Side-chain changes in a minibinder for a DUF1844 protein

The target is a DUF1844 domain-containing protein, with this sequence: MSAEEKNPLHFHPPMADMFADEDSARFFQIVQMLQRSTMLHMGYLPDQENAFHYNLLEAKEGIEVLRMFQKKTLGNLTTQETQMLRTVISELQMQFTKAPQLHRKRQEEQAQSEVIRETFNKPQDGPVEDLSTSASSEEE

The binding site spans several helices and the loops beside them, and it mixes hydrophobic patches rich in methionine with glutamines and a few charged side chains.

The binder is a helical miniprotein of 68 residues that meets the target mainly through its third helix, with help from its second. Its starting sequence is: MTDEEKRQELLRQLREIREKIREVNPKGYRYFSRKVRAAEANPGLSLEDLKFLLQQMRMMYRIFKAEQ

Folding the sequences together gives this model.
Amino acid sequence: MSAEEKNPLHFHPPMADMFADEDSARFFQIVQMLQRSTMLHMGYLPDQENAFHYNLLEAKEGIEVLRMFQKKTLGNLTTQETQMLRTVISELQMQFTKAPQLHRKRQEEQAQSEVIRETFNKPQDGPVEDLSTSASSEEE
Amino acid sequence: MTDEEKRQELLRQLREIREKIREVNPKGYRYFSRKVRAAEANPGLSLEDLKFLLQQMRMMYRIFKAEQ
Repeated sequence: MSAEEKNPLHFHPPMADMFADEDSARFFQIVQMLQRSTMLHMGYLPDQENAFHYNLLEAKEGIEVLRMFQKKTLGNLTTQETQMLRTVISELQMQFTKAPQLHRKRQEEQAQSEVIRETFNKPQDGPVEDLSTSASSEEE
Repeated sequence: MTDEEKRQELLRQLREIREKIREVNPKGYRYFSRKVRAAEANPGLSLEDLKFLLQQMRMMYRIFKAEQ
């Protein structure tokens, strides 16, 4: 890893070069931080311990903060800043509508792993299509 | 696909969008090349973090391209 990426005391000049001025770079950094936090609450990103969270109330608040930010900066943003913020909000809104599907899929994958583990831990008796052997409860 | 195969596919896509960015914004290319190299060097970076970087690069590409 390069030392420049681990130096928290130095604002990296290449990012400032990409934007018209350093305040545009700071604007991008703030929007990106809010985007990451919102995505974490929707389960699109794990936390630093690689755990996933699902809290749609916090995610909705994150989107509303960005919408408030957009409204209060109206008329004071460059074209690039305006397009970036609009794109971020639009993508978060789309991700918000899909977050329950992502959460359900992740839960289903967990349940499927439990079923597979149970199958390997239990020897199977003969053909399974004969369900009348489940009447073995009569042997209690 | 294994997680390693998914990682390699995401790295391939990161390199692809990096080259597209080069065509429209050389300064953006320098910035994102560093980010891609850092991702290549960190096998502990989650697939989701790789997808986030890819999402960011694709967004910036569209913004840079629209300015042409």

Every structure here, and every verdict on whether a change strengthens, weakens or preserves binding, is computed rather than measured. Each design is made from the current lead, meaning the best design so far, and compared with it.

The first design is R62I, and according to the prediction it binds the target far worse than the starting sequence. Arg62, on the binder's third helix, forms a salt bridge with the target's Glu91. Isoleucine has neither the charge nor the reach to do that, and the variant cannot be placed reliably on the target. The lost charge pair is a plausible cause.

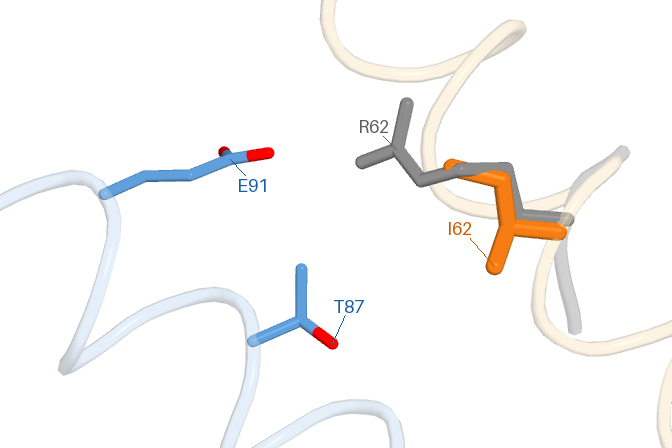
R62I near the target's Thr87 and Glu91, with the old side chain in gray, the new one in orange and target residues in blue. Here and below, any dashes link polar atoms that lie close in one sampled model; the description keeps to bonds found in a majority of the models.

R34H, on the second helix, is worth a look because it hardly moves predicted binding. Arg34 only grazes the target's Pro14, whereas histidine hydrogen-bonds to the target's His12 and rests against both it and Pro13. Elsewhere, the binder's Ile63 loses touch with the target's Gln83. The gains and the loss may cancel, and the change is not kept.

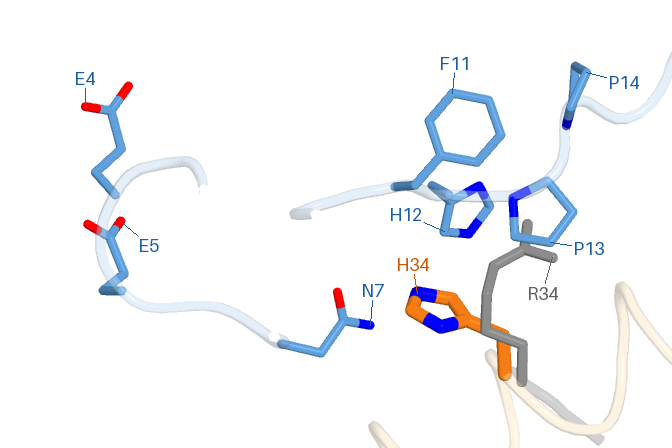
R34H with nearby target residues, including Phe11, His12, Pro13 and Pro14.

The computed verdict on F52H is that it seems not to matter for binding. The binder's Phe52, on the third helix, lies against the target's Gln32, Gln35, Arg36, Met39 and Leu45. The smaller histidine still reaches Gln35, Met39 and Leu45, while the binder's Ser46 picks up the target's Pro46 and its Gln56 gains a hydrogen bond to the target's Gln32. Another flat ring can apparently serve here, though the current lead stays.

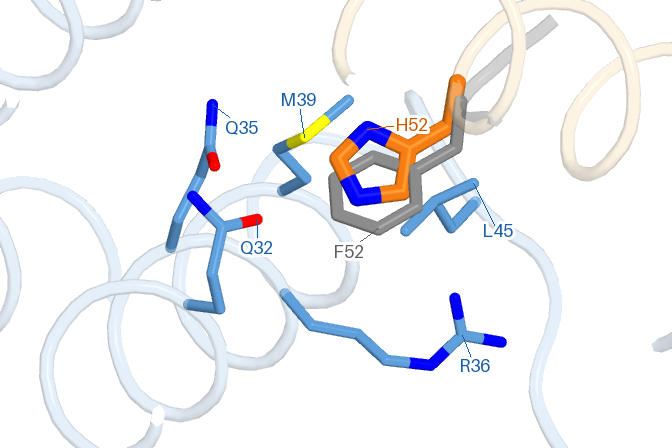
F52H among the target's Gln32, Gln35, Arg36, Met39 and Leu45.

For this binder, Q56D is predicted to hinder binding severely. Gln56 sits one helical turn along from position 52 and hydrogen-bonds to the target's Gln35. With aspartate there, no dependable bound structure emerges. Aspartate is shorter, negatively charged and unable to donate a side-chain hydrogen bond, so it is probably a poor stand-in for the amide.

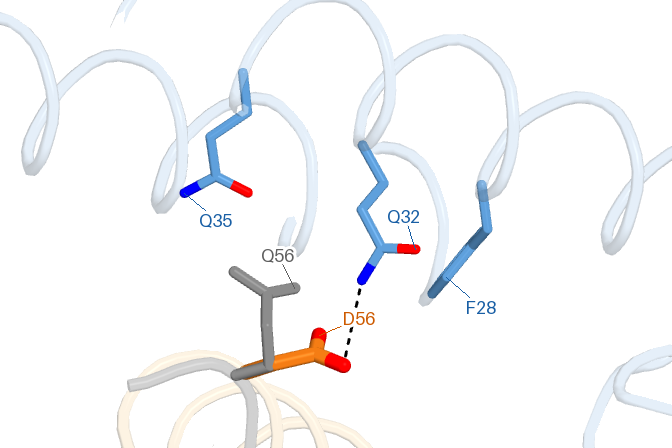
Q56D beside the target's Phe28, Gln32 and Gln35.

According to the prediction, the F52I variant binds much worse than the current lead. Its position on the target is uncertain, so there are no new contacts to compare with the ring's broad footprint around the target's Gln35 and Met39. Since polar histidine is tolerated and greasy isoleucine is not, a flat shape appears to count for more than hydrophobicity.

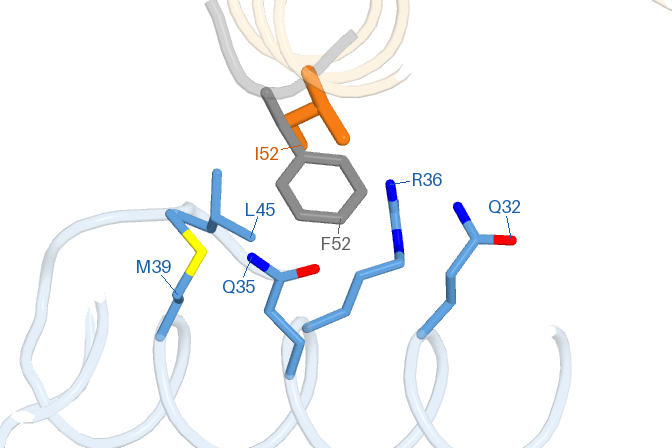
F52I with the target's Gln32, Gln35, Arg36, Met39 and Leu45.

F32Y deserves a look because it impairs modelled binding with just an added hydroxyl. Either ring at this second-helix position leans on the target's Met18, but in the variant the binder's Met59 loses contact with the target's Val88. A polar group may be unwelcome beside the methionine, although the local contacts do not settle the matter.

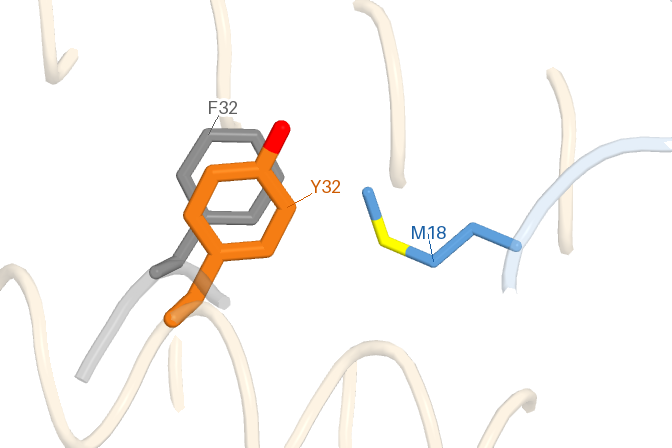
F32Y next to the target's Met18.

The prediction for M60R is that it seems to hurt binding badly. Met60, on the third helix, rests against the target's Phe28, a typical pairing of a flexible nonpolar chain with an aromatic ring. The arginine variant yields no trustworthy complex, perhaps because it pushes a bulky charged group into a hydrophobic patch.

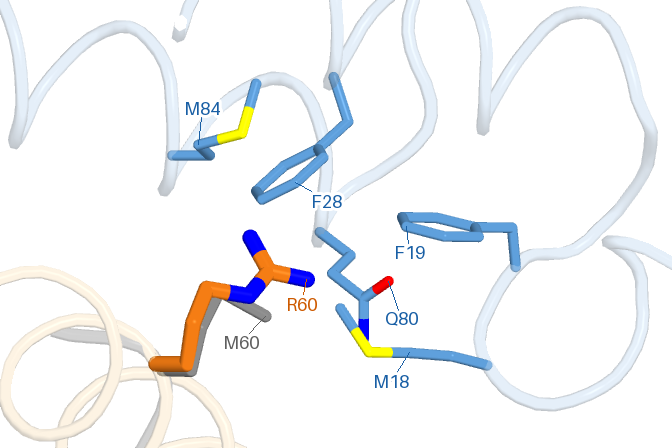
M60R among the target's Met18, Phe19, Phe28, Gln80 and Met84.

For this binder, E48R is expected to hinder binding greatly. Glu48, near the start of the third helix, lies against the target's loop residues Tyr44, Leu45, Pro46 and Phe52. Arginine keeps Leu45 and Pro46 and hydrogen-bonds to the Pro46 backbone, but it also brings a positive charge close to the target's Arg36. The binder shifts, and its Gln56 comes to rest on the target's Gln32. Repulsion and reduced loop contact likely outweigh those gains.

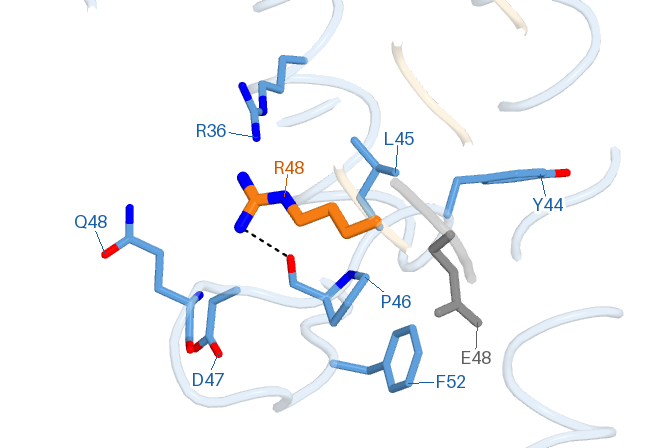
E48R with target residues including Arg36, Tyr44, Leu45, Pro46 and Phe52.

The Q56H variant is predicted to bind far worse than the current lead. Histidine can form hydrogen bonds, yet the variant finds no convincing placement on the target. Taken with the aspartate result, this suggests that pairing with the target's Gln35 depends on glutamine's particular length and flexibility.

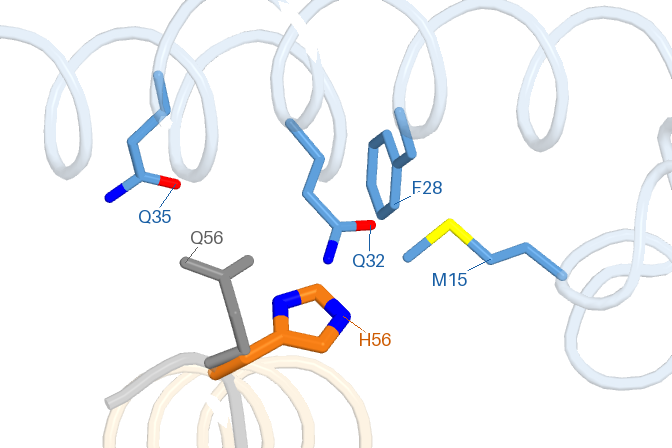
Q56H near the target's Met15, Phe28, Gln32 and Gln35.

D49E is worth a look because it improves predicted binding. Aspartate and glutamate at this third-helix position both form a salt bridge with the target's Arg36, so the kind of contact does not explain the gain. Glutamate's extra methylene may let the charges meet with less strain. This design becomes the current lead, and Glu49 is carried forward.

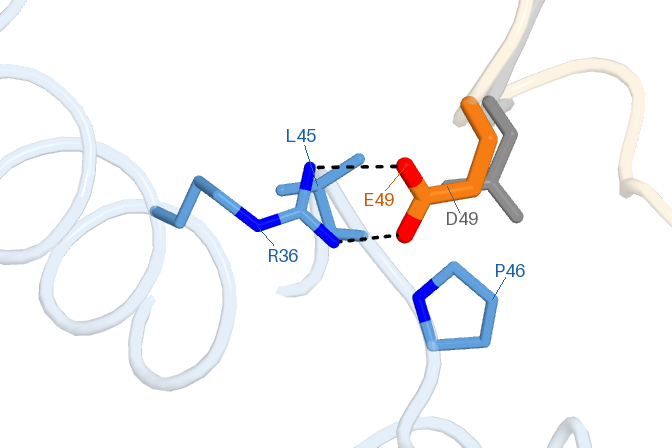
D49E beside the target's Arg36, Leu45 and Pro46.

As modelled, F52D seems to hurt binding a great deal. In the current lead, the binder's ring covers the target's Gln32, Gln35, Arg36 and Met39, while the aspartate variant has no reliable bound arrangement. An acid might look attractive so near an arginine, but it apparently cannot make up for the missing ring surface.

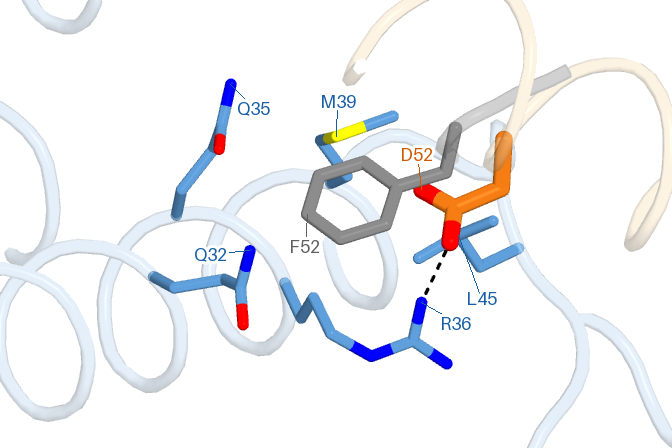
F52D among the target's Gln32, Gln35, Arg36, Met39 and Leu45.

For this binder, E49Q hinders predicted binding. Glutamine has nearly the shape of glutamate without the charge, which makes this a clean comparison. The salt bridge to the target's Arg36 disappears, and the new side chain only brushes the target's Leu45 and Pro46. The extra length at position 49 thus seems to need a negative charge at its tip.

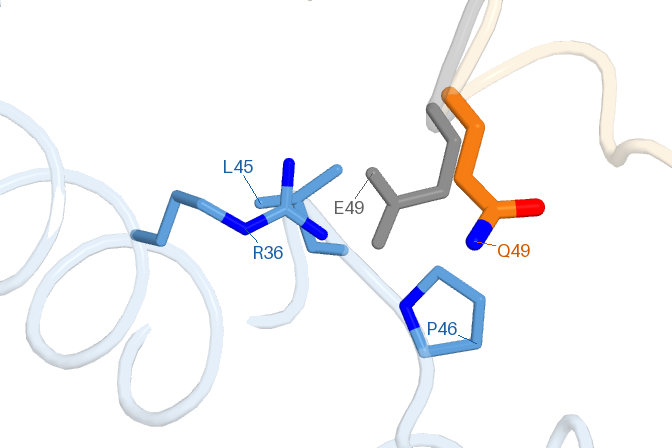
E49Q with the target's Arg36, Leu45 and Pro46.

According to the prediction, the F52W variant binds about as well as the current lead. Tryptophan retains the contacts with the target's Gln32, Gln35, Arg36 and Met39 and extends to Leu45. The site seems to accept aromatic rings of different sizes without rewarding extra bulk, and phenylalanine stays.

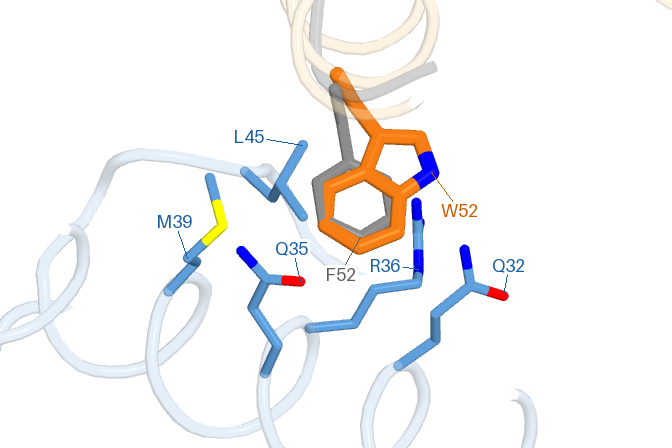
F52W against the target's Gln32, Gln35, Arg36, Met39 and Leu45.

M60A merits attention because it weakens computed binding. Alanine falls short of the target's Phe28 and only skims Met18. New contacts appear elsewhere, with the binder's Asn25 hydrogen-bonding to the target's Asp17 and its Tyr31 and Phe32 meeting the target's Phe19, but they do not rescue the design. Together with M60R, this suggests that position 60 needs both length and a nonpolar character.

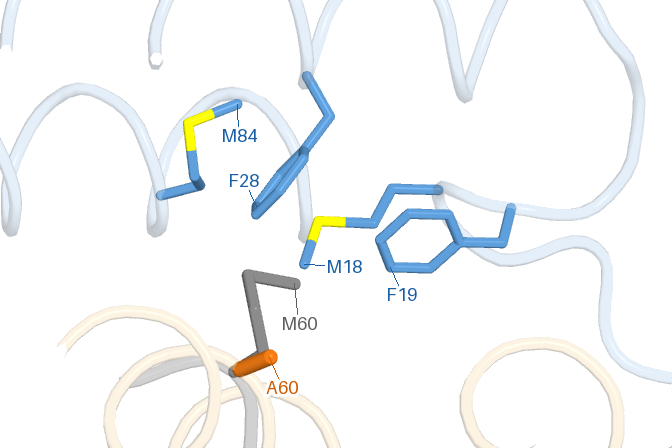
M60A near the target's Met18, Phe19, Phe28 and Met84.

The computed verdict on E48V is that it seems to hurt binding severely. In the current lead, Glu48 touches the target's Leu45, Pro46 and Phe52, whereas valine reaches only Pro46. Losses run along the third helix, as the binder's Phe52, Met59 and Ile63 part from the target's Gln35, Met84 and Gln80, respectively. Valine adds no positive charge, so repulsion cannot be the whole story at this position, and glutamate's fit along the loop probably matters too.

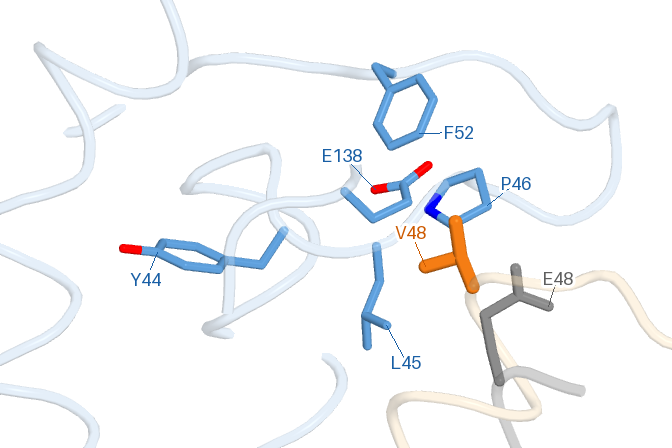
E48V with target residues including Tyr44, Leu45, Pro46 and Phe52.

For this binder, K35Y is predicted to help binding. Lys35, on the second helix, has no consistent contact with the target, while tyrosine hydrogen-bonds to the target's His12 and lies against Pro13. Aromatic rings often pair well with proline, which may be why tyrosine suits this loop. The binder also repositions, bringing its Tyr31 onto the same proline and giving its Gln55 a hydrogen bond to the target's Gln95. The current lead is now D49E+K35Y.

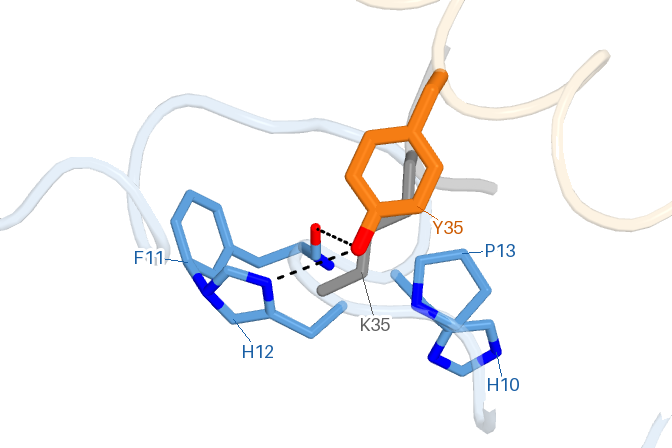
K35Y beside the target's His10, Phe11, His12 and Pro13.

The F32A variant is expected to bind worse than the current lead. Phe32 leans on the target's Met18, and alanine makes no lasting contact in its place. The binder's Lys27, Tyr31 and Gln55 also lose their respective contacts with the target's Asp17, Pro13 and Gln95. The ring may therefore help seat the binder as well as cover the methionine.

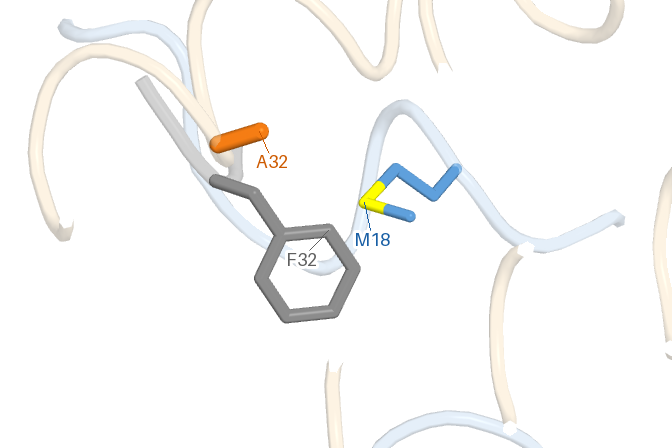
F32A next to the target's Met18.

Y31A is worth a look because it improves modelled binding. Tyr31, on the second helix, hydrogen-bonds to the backbone of the target's Pro13 and lies across Pro13, Pro14, Met15 and Met18. Alanine merely grazes Met18, and the binder's Arg34 also loses contact with Pro13. These contacts do not explain the gain. One possibility is that, with Tyr35 present a turn away, removing this ring leaves the target's loop more room to settle. Ala31 is carried forward in the current lead.

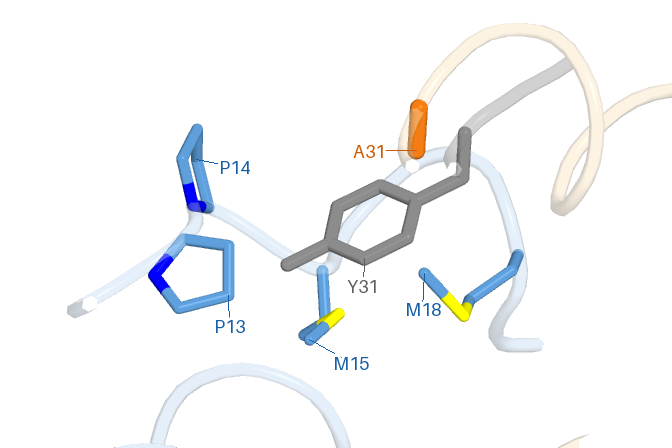
Y31A with the target's Pro13, Pro14, Met15 and Met18.

The prediction for F64H is that it seems to hurt binding badly. Phe64, toward the end of the third helix, rests on the target's Met18, and the histidine variant cannot be positioned with any certainty. The same swap is tolerated at binder position 52, but the neighbors there are partly polar, whereas this methionine probably needs a more hydrophobic partner.

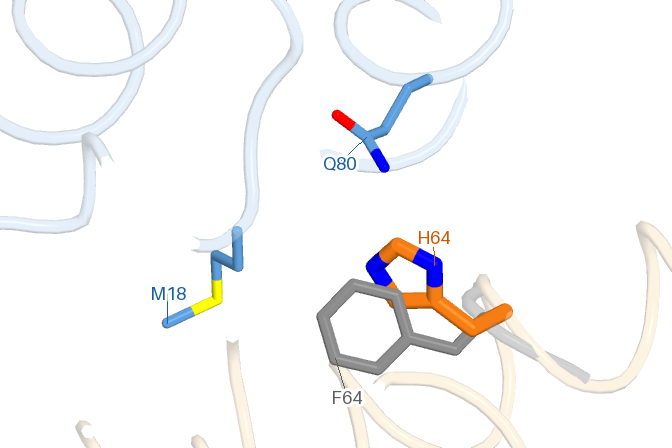
F64H laid onto the earlier design's pose, with the target's Met18 and Gln80.

The best design overall is Y31A+K35Y+D49E. It is predicted to bind far better than the starting sequence, and its interface is modelled with confidence. Its sequence is: MTDEEKRQELLRQLREIREKIREVNPKGYRAFSRYVRAAEANPGLSLEELKFLLQQMRMMYRIFKAEQ

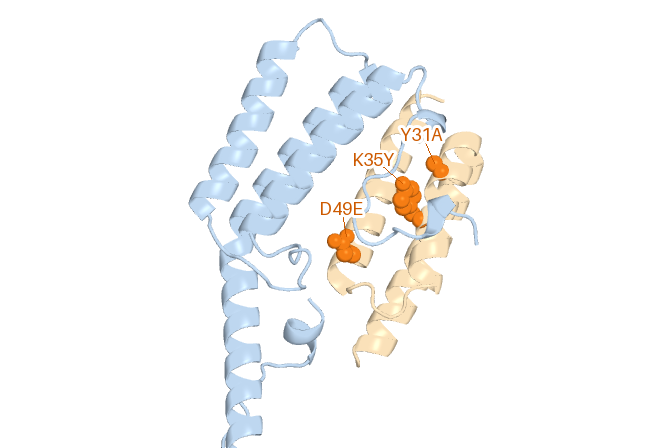
The whole final complex, with the target in pale blue, the binder in pale orange and the side chains that differ from the start as orange spheres.

The predictions favor a binder whose third helix matches the target's chemistry turn by turn. At one end, they prefer glutamate at 48 against the target's Leu45 and Pro46, and glutamate at 49 opposite its Arg36. Next come an aromatic ring at 52, where phenylalanine, histidine and tryptophan all serve, and glutamine at 56 to pair with the target's Gln35. Farther along, the binder's nonpolar Met60 and Phe64 cover the target's Phe19, Phe28 and Met18. The binder's Met59 and Ile63 sit on the helix around the target's Met84, though neither is varied here. Arginine is strongly favored over isoleucine at 62 in the starting design, but its salt bridge to the target's Glu91 is not among the best design's contacts.

On the second helix, the predictions favor phenylalanine at 32 against the target's Met18, tyrosine at 35 against the loop around its Pro13 and, with that tyrosine present, a small alanine at 31. They argue against arginine or valine at 48, a neutral amide at 49, a ringless side chain at 52, aspartate or histidine at 56, and smaller or more polar replacements at 32, 60 and 64.